# Designing a minibinder against a DUF2262 protein

Our target is the DUF2262 domain-containing protein from Negativicoccus succinicivorans: MNWSYVEPGFITEKVLAGRPVLLTVEPFTEAEADAAQAYADEIWNWLVANRSHIDDIAPAIVSLKNAHWLEVNEEPATVEEILPQLQNVAAVYAQKNEGILIYYDVGDMFAGNSVVIMLSPEFQFRGIQIM

We start from this 93-residue minibinder: MPDAKEIAGMSLEELSELLSRYARELRRNADPDNPEDVAFARKLLKFIDDVKERLEAAAESGDATRLERFHLVIKVLNVKGRLEKLLRKVEAR

Predicted complex (target, then binder):
């Protein structure tokens, strides 16, 4: 088992499209490793099966970029430009019964910040945060 | 830029805001042929190393939640990646 217990939960590294992804799940005690693995498998299976969900969110991300994150003389971004960047999941942080954060590595499009997609525990879209 | 001692006394929220400001400056000043831009990038890389030590200390002392530390860890990794890409271009010249 490639799990590390770090209070109050577990961390592992997964691979998505050839890139490492940090997957963190909490809260679990160290003795609850099997439950943590089951929860992590549920989240990972959803992510793998639903990679295209980001396509529906991309217009909102472009709107955020163009409204608040353009530098002087920077051309407005397009959905076509942003979509390839949104294929790079860097991390998933899941709090049991609270929600799931998916961190996308978007290069320098948001000044070094990630695009973070917030999901409910039932994988329903709740919002976007730049952090 | 604050030094390691100053960083040790700063909150993770303060460090996150500073890193965002420095990342924005890096985006605007990332010419591998400009010695001032390269010097800034090297100073920022040192700052990032000091922030990583602060994060390790926070984890050991428990003075922030794991999620709060995680937010800053991811930002550190993003900015560090951009710095290393720039500095590789400098070394290739």
């Amino acid at each position: 088992m490639n799990w590390s217990y770090v209070e109050p939960g577990f961390i592992t590294e997964k691979v998505l499209a050839g890139r490492p992804v940090l997957l963190t799940v909490e809260p679990f005690t160290e003795a609850e490793a099997d439950a943590a693995q089951a929860y992590a498998d549920e989240i990972w299976n959803w992510l793998v099966a639903n990679r295209s969900h980001i396509d529906d969110i991309a217009p909102a991300i472009v709107s955020l970029k163009n409204a608040h994150w353009l530098e002087v003389n920077e051309e407005p971004a397009t959905v076509e430009e942003i979509l390839p960047q949104l294929q790079n999941v860097a991390a998933v942080y899941a709090q049991k019964n609270e929600g799931i954060l998916i961190y996308y590595d978007v290069g320098d499009m948001f000044a070094g910040n990630s695009v973070v997609i917030m999901l409910s525990p039932e994988f329903q879209f709740r919002g976007i945060q730049i952090m | 830029m604050p030094d390691a001692k100053e960083i040790a006394g700063m909150s993770l929220e303060e460090l996150s805001e500073l890193l965002s400001r420095y990342a924005r400056e890096l985006r605007r000043n990332a010419d591998p042929d400009n010695p001032e831009d390269v010097a800034f990038a090297r100073k920022l890389l040192k700052f990032i190393d000091d922030v990583k030590e602060r994060l390790e200390a926070a984890a050991e002392s428990g003075d922030a939640t794991r999620l709060e530390r995680f937010h800053l860890v991811i930002k550190v990794l993003n900015v560090k990646g951009r710095l290393e890409k720039l500095l590789r271009k400098v070394e290739a010249r």

Every structure and outcome here is a computed prediction, unverified by measurement.

## R21E

The R21E variant's predicted binding roughly parallels that of the starting design, our first running best. Neither arginine nor glutamate keeps a contact with the target from this spot on helix 2, which probably explains why reversing the charge matters so little. We keep R21.

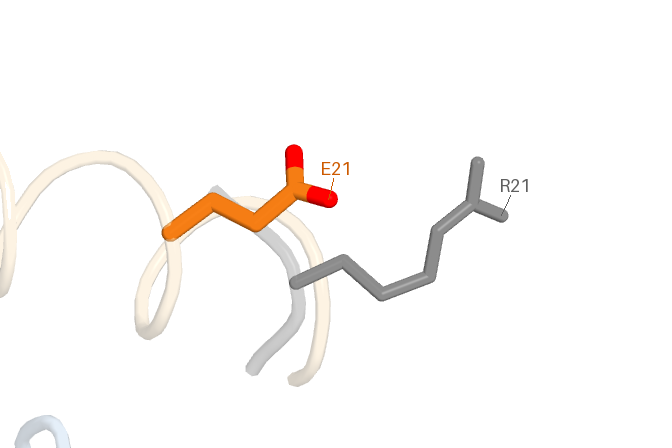
Here is R21E, old side chain gray and new orange; target residues are blue in close-ups, but none is near enough here. Only one of the repeated predictions is pictured each time, with dashes for its possible hydrogen bonds; the text counts only contacts that most of the models share.

## R82L

With R82L, the modelled association with the target seems to improve. On helix 4, the arginine rests against the target's D108 without forming a salt bridge. Leucine lies against both D108 and neighboring G107, so a compact, nonpolar side chain may fit this loop better. This variant becomes the running best.

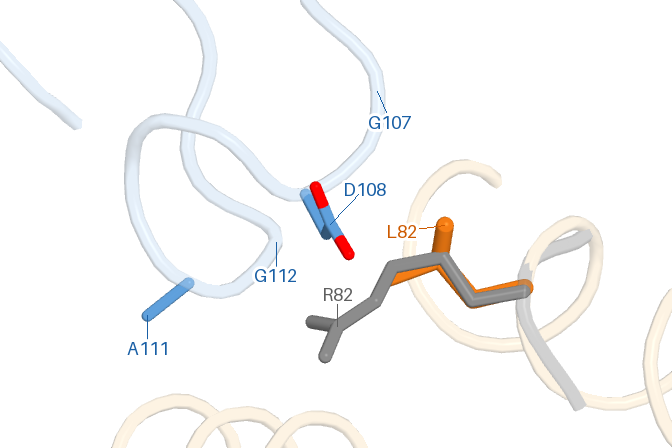
R82L is shown with target residues G107, D108, A111 and G112.

## R27K, R66G, F70Y and I74F

With R27K, R66G, F70Y and I74F, the binder's predicted hold loosens sharply. In the running best, R27 forms salt bridges with the target's E74 and D108, R66 pairs with its E26, and F70 and I74 lean on its Y103. The variant cannot be placed reliably on the target, so we have no new contacts to read and cannot blame any one replacement. We keep none.

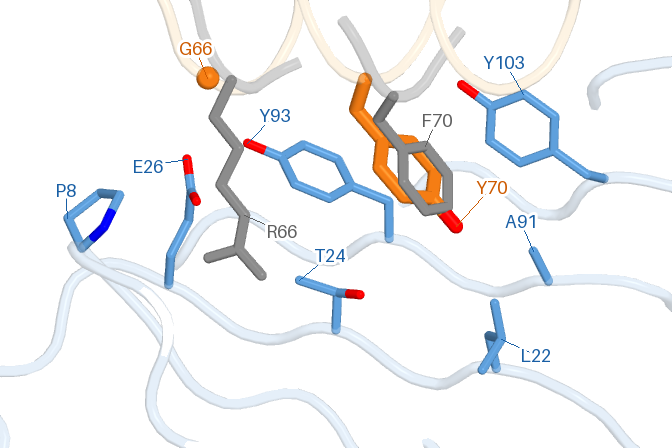
F70Y and R66G appear with target residues including P8, E26, Y93 and Y103.

## N78Q

Set against the running best, the N78Q variant is predicted to be inferior in binding. Like asparagine, glutamine hydrogen-bonds from helix 4 to the target's G112 backbone and S114. But the binder shifts, gaining contacts elsewhere while losing others, including the bond from its S20 to the target's N113. Perhaps the longer side chain keeps its partners only by displacing the binder. N78 stays.

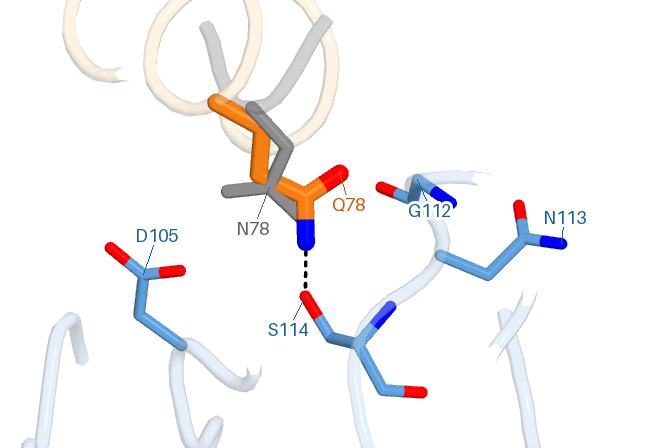
We see N78Q beside target residues D105, G112, N113 and S114.

## S20T, E53A, E56Q and R66S

The variant with S20T, E53A, E56Q and R66S outperforms the running best in predicted binding. On helix 4, S66 gives up arginine's bonds to the target's V6 and E26, stays against P8, and hydrogen-bonds to Y93. The backbone of the binder's L67 also gains a bond to that tyrosine.

On helix 2, T20 keeps the bond to the target's N113 and adds contact with its W69, while positions 53 and 56 on helix 3 make no lasting contact. A smaller residue at 66 may let helix 4 settle better, though we cannot separate the effects. All four replacements go forward.

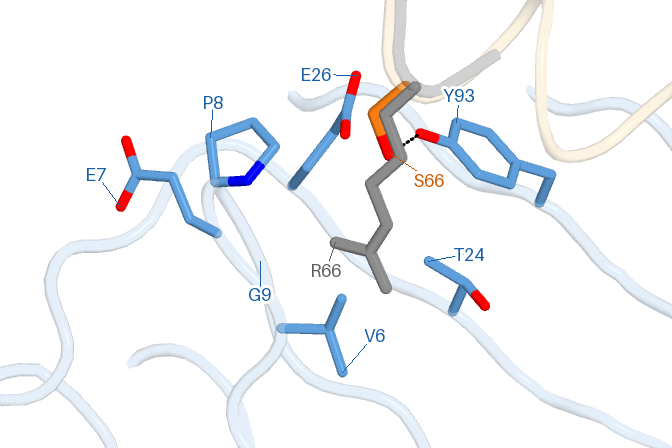
R66S is shown with target residues including V6, P8, E26 and Y93.

## S66R, L67Q, K75Q and L82R

With S66R, L67Q, K75Q and L82R, all on helix 4, the computed association deteriorates greatly. R66 and R82 form salt bridges with the target's E26 and D108, respectively, and Q75 preserves the bond to its N113. Yet positions 66 and 67 lose their hydrogen bonds to the target's Y93, and position 82 leaves its G107. The added charge pairs apparently cannot make up for those losses, and the running best stands.

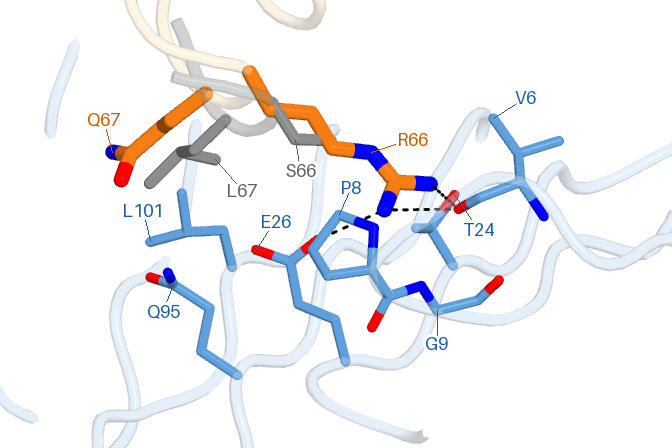
S66R and L67Q appear with target residues including V6, P8, E26 and L101.

## K80R

With K80R, the predicted hold on the target is essentially unchanged. This helix 4 position stays positively charged and engages the target in neither form, so we retain lysine.

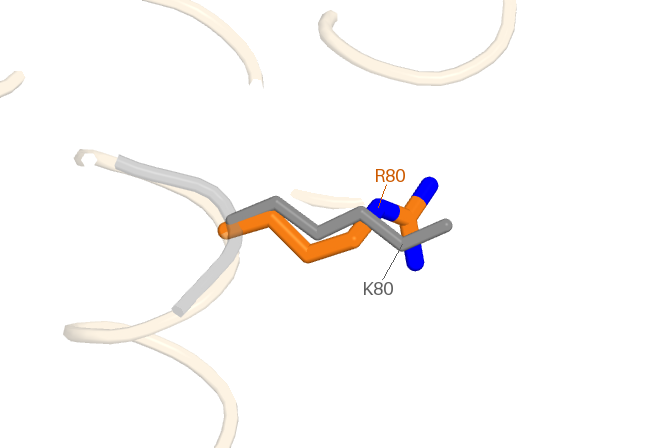
This is K80R, with no target residue near enough to draw.

## T20D, A23S, L67R and L82R

The variant with T20D, A23S, L67R and L82R is far inferior to the running best in modelled binding. On helix 2, D20 loses the target's W69 and only grazes its N113, while S23 loses alanine's contact with target A111. R67 still lies against the target's Y93 and L101 but lacks the backbone hydrogen bond, and R82 scarcely reaches its D108. Making these packing positions more polar may be costly, though no single cause is isolated. We discard the set.

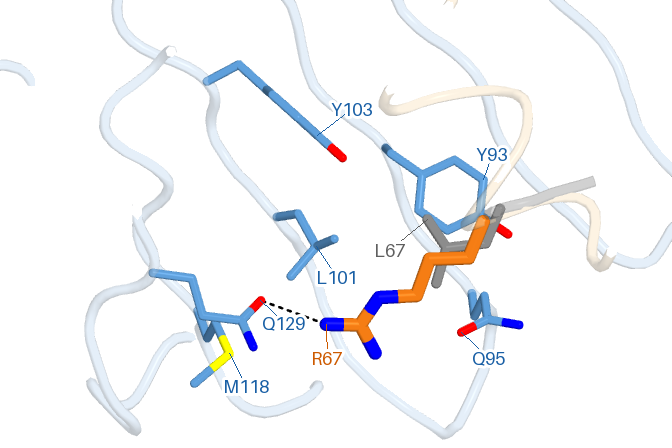
We see L67R with target residues including Y93, Q95, L101 and Y103.

## R88E

The R88E variant's expected binding parallels the running best. Neither side chain at this helix 4 position has a lasting target contact. Elsewhere, the target's E71 trades a salt bridge with the binder's R27 for one with its R24, plausibly an even exchange. We keep R88.

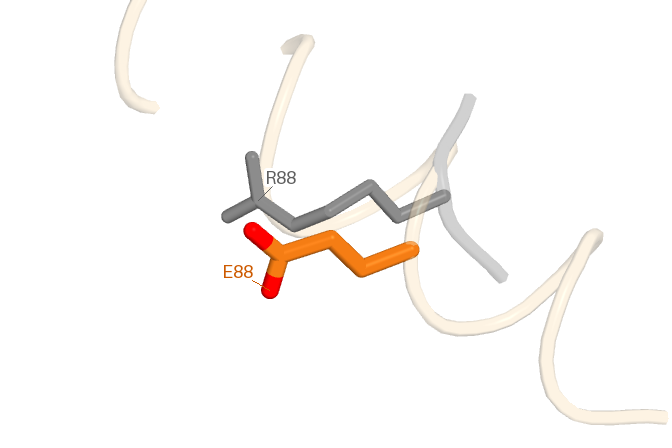
R88E appears without target residues, as none lies close enough.

## L87F

With L87F, the modelled association seems to improve. Neither leucine nor phenylalanine keeps a target contact from this position late in helix 4, so direct contacts don't explain the result.

The binder does shift. Its K5 gains a bond to the target's N2 backbone, F47 meets target G112, and S66 bonds to target E26, while helix 2 gives up contacts with the target's W69, A111 and N113. The larger ring may change how the binder's own helices fit together. We carry L87F forward.

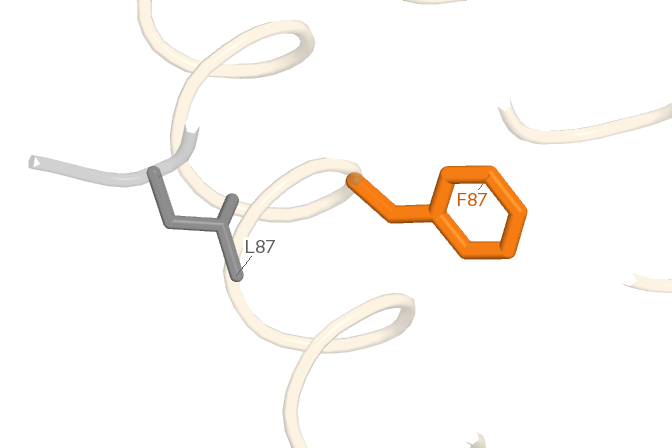
L87F is shown with the old binder laid onto the new pose and no target residue close enough to draw.

## K5E, F47M, S66V and N78R

With K5E, F47M, S66V and N78R, the predicted hold loosens greatly. On helix 1, K5 hydrogen-bonds to the target's N2 and S4. E5 instead bonds to the backbone of target E13, bringing a negative charge toward an acidic residue. M47 only brushes the target's G112, and V66 has no hydroxyl for its E26 and Y93.

R78 trades the target's G112 and S114 for D105 and G107, and the binder's L82 loses its place on that loop. Any of these disruptions could contribute, and we keep none of the replacements.

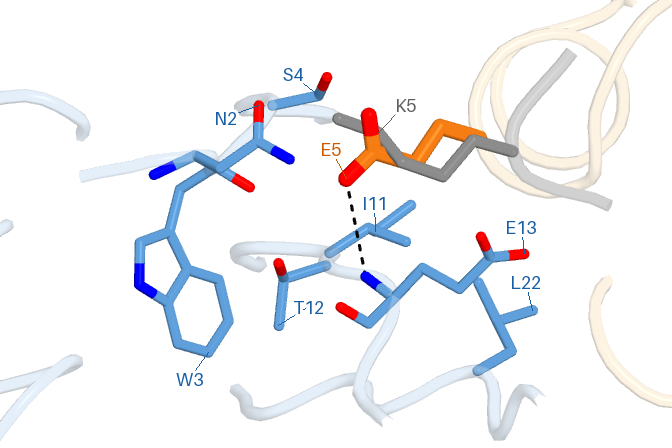
K5E appears with target residues including N2, S4, T12 and E13.

## K5Q, F40D, L77F and L82A

Compared with the running best, the variant with K5Q, F40D, L77F and L82A has inferior predicted binding. Q5 hydrogen-bonds to the target's N2, S4, I11 and E13, and F77 finds its A90. However, D40 loses a glancing contact with target D108, and A82 reaches neither that residue nor G107. Losing leucine's packing is a plausible cost, given R82L, but it is not isolated here. The running best stays.

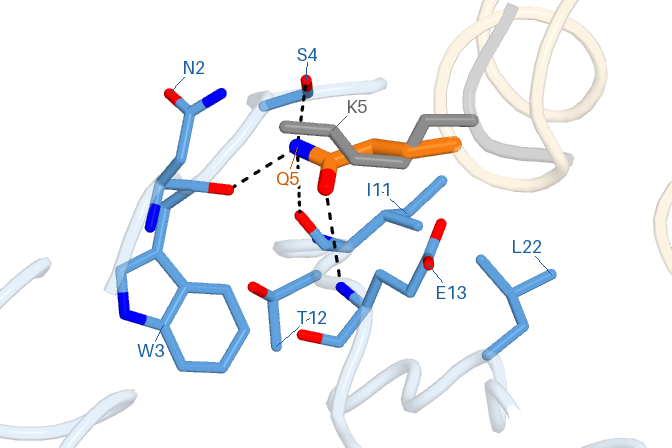
We see K5Q among target residues including N2, S4, I11 and E13.

## F70Y

In computed binding, the F70Y variant parallels the running best. The ring on helix 4 still sits on the target's strands, against L22, Y93 and Y103, and the new hydroxyl bonds to target T24. Contacts with the target's A91 and L101 fall away, perhaps offsetting that gain. We keep F70.

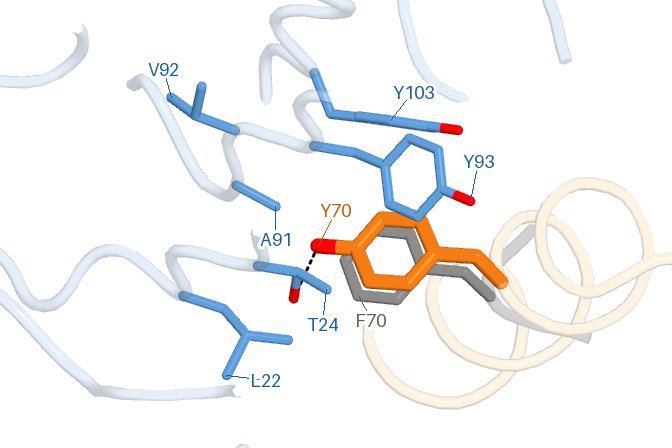
F70Y is shown with target residues including L22, T24, A91, Y93 and Y103.

## A4D

With A4D, the predicted association seems to hold. Alanine on helix 1 only skims the target's E13 and L22. Aspartate puts a like charge near that glutamate, but apparently this position is peripheral enough to tolerate it. A4 remains.

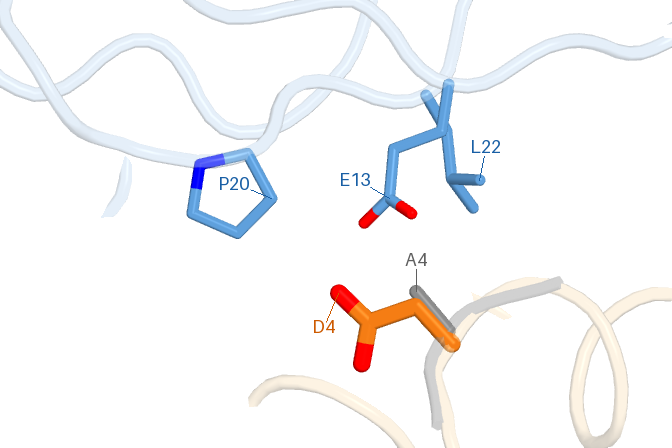
A4D appears beside target residues E13, P20 and L22.

## H71W

With H71W, the binder's modelled hold loosens. Histidine on helix 4 touches the target's Y103 and M131 and hydrogen-bonds to the tyrosine. Tryptophan keeps only M131, which suggests that extra ring surface cannot substitute for a well-placed polar contact. We keep H71.

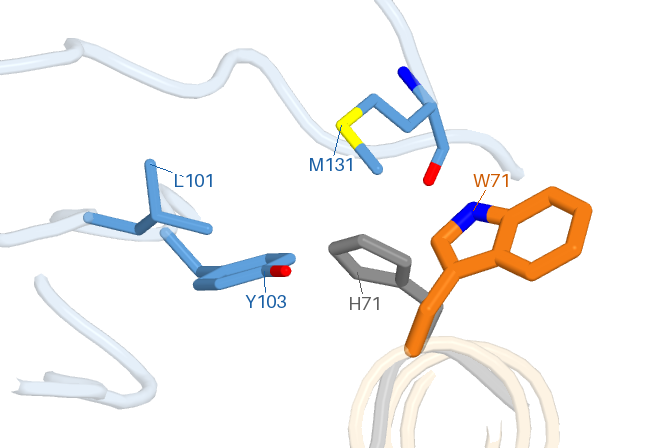
We see H71W with target residues L101, Y103 and M131.

## F70M

Set against the running best, the F70M variant is practically indistinguishable in predicted binding. Methionine keeps the target's Y93 and picks up T24, while losing L22, A91 and Y103. A flexible hydrophobic chain seems able to stand in for the ring, but with no clear gain, F70 stays.

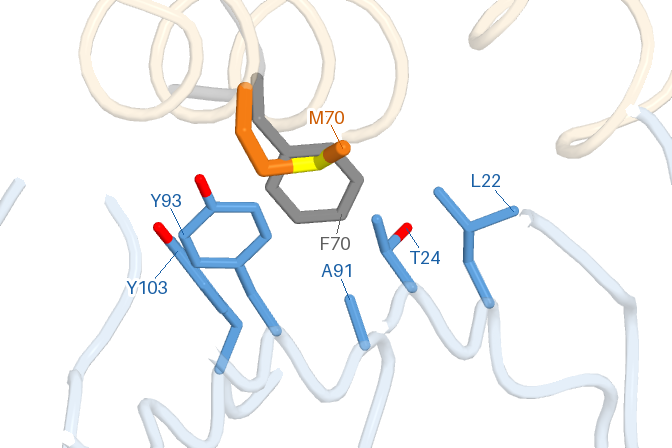
F70M is shown with target residues L22, T24, A91, Y93 and Y103.

## A4S, F40H, F47A and F70G

The variant with A4S, F40H, F47A and F70G underperforms the running best in predicted binding by a wide margin. The binder's S4 gains a hydrogen bond to target E13, but H40 and A47 on helix 3 lose touch with the target's D108 and G112. G70 retains only a trace of contact with target Y93. Removing so much hydrophobic surface probably hurts, and glycine may also destabilize helix 4, though we cannot apportion the loss. None is kept.

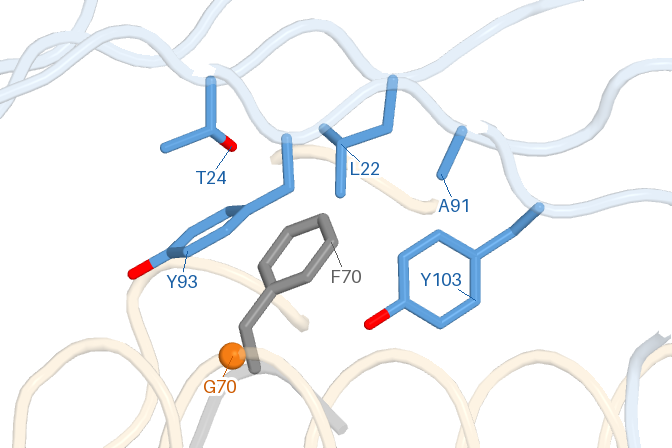
F70G appears with target residues L22, T24, A91, Y93 and Y103.

## The overall best

The overall best carries S20T, E53A, E56Q, R66S, R82L and L87F. Its interface is confidently modelled, and it is predicted to bind far better than the starting design.

Its sequence is: MPDAKEIAGMSLEELSELLTRYARELRRNADPDNPEDVAFARKLLKFIDDVKARLQAAAESGDATSLERFHLVIKVLNVKGLLEKLFRKVEAR

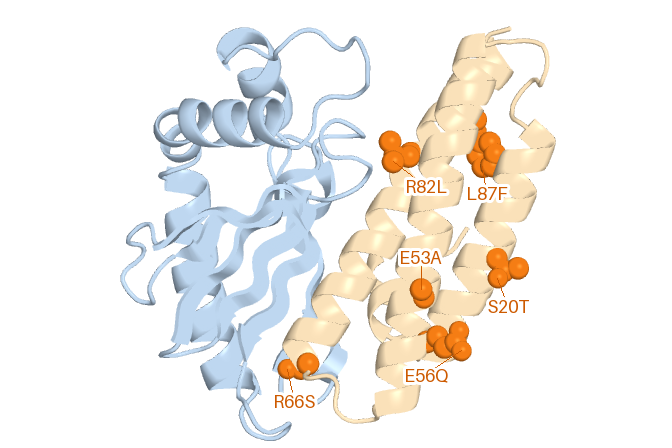
The whole complex shows the target in pale blue, the binder in pale orange, and side chains that differ from the start as orange spheres.

## What this target wants

The predictions favor an interface carried by helix 4, with hydrophobic side chains at 67, 70 and 74 covering the target's strands around Y93 and Y103. Phenylalanine, tyrosine and methionine all serve at 70. At 82, they prefer leucine to arginine against the target's G107 and D108, despite the nearby negative charge.

They also favor polar side chains of the right size: histidine at 71 for the target's Y103, asparagine at 78 for its G112 and S114, and, judging only from combined replacements, serine at 66 for its Y93 and E26. The binder's K5, F47 and K75 add contacts with the target's N2, G112 and N113, respectively, and phenylalanine at 87 seems to help indirectly.

The predictions argue against enlarging 71 or 78 and, less directly, against polar side chains at 67 or stripping bulk from 47, 70 and 82. Overall, they favor preserving close packing and well-placed hydrogen bonds over trading them for salt bridges.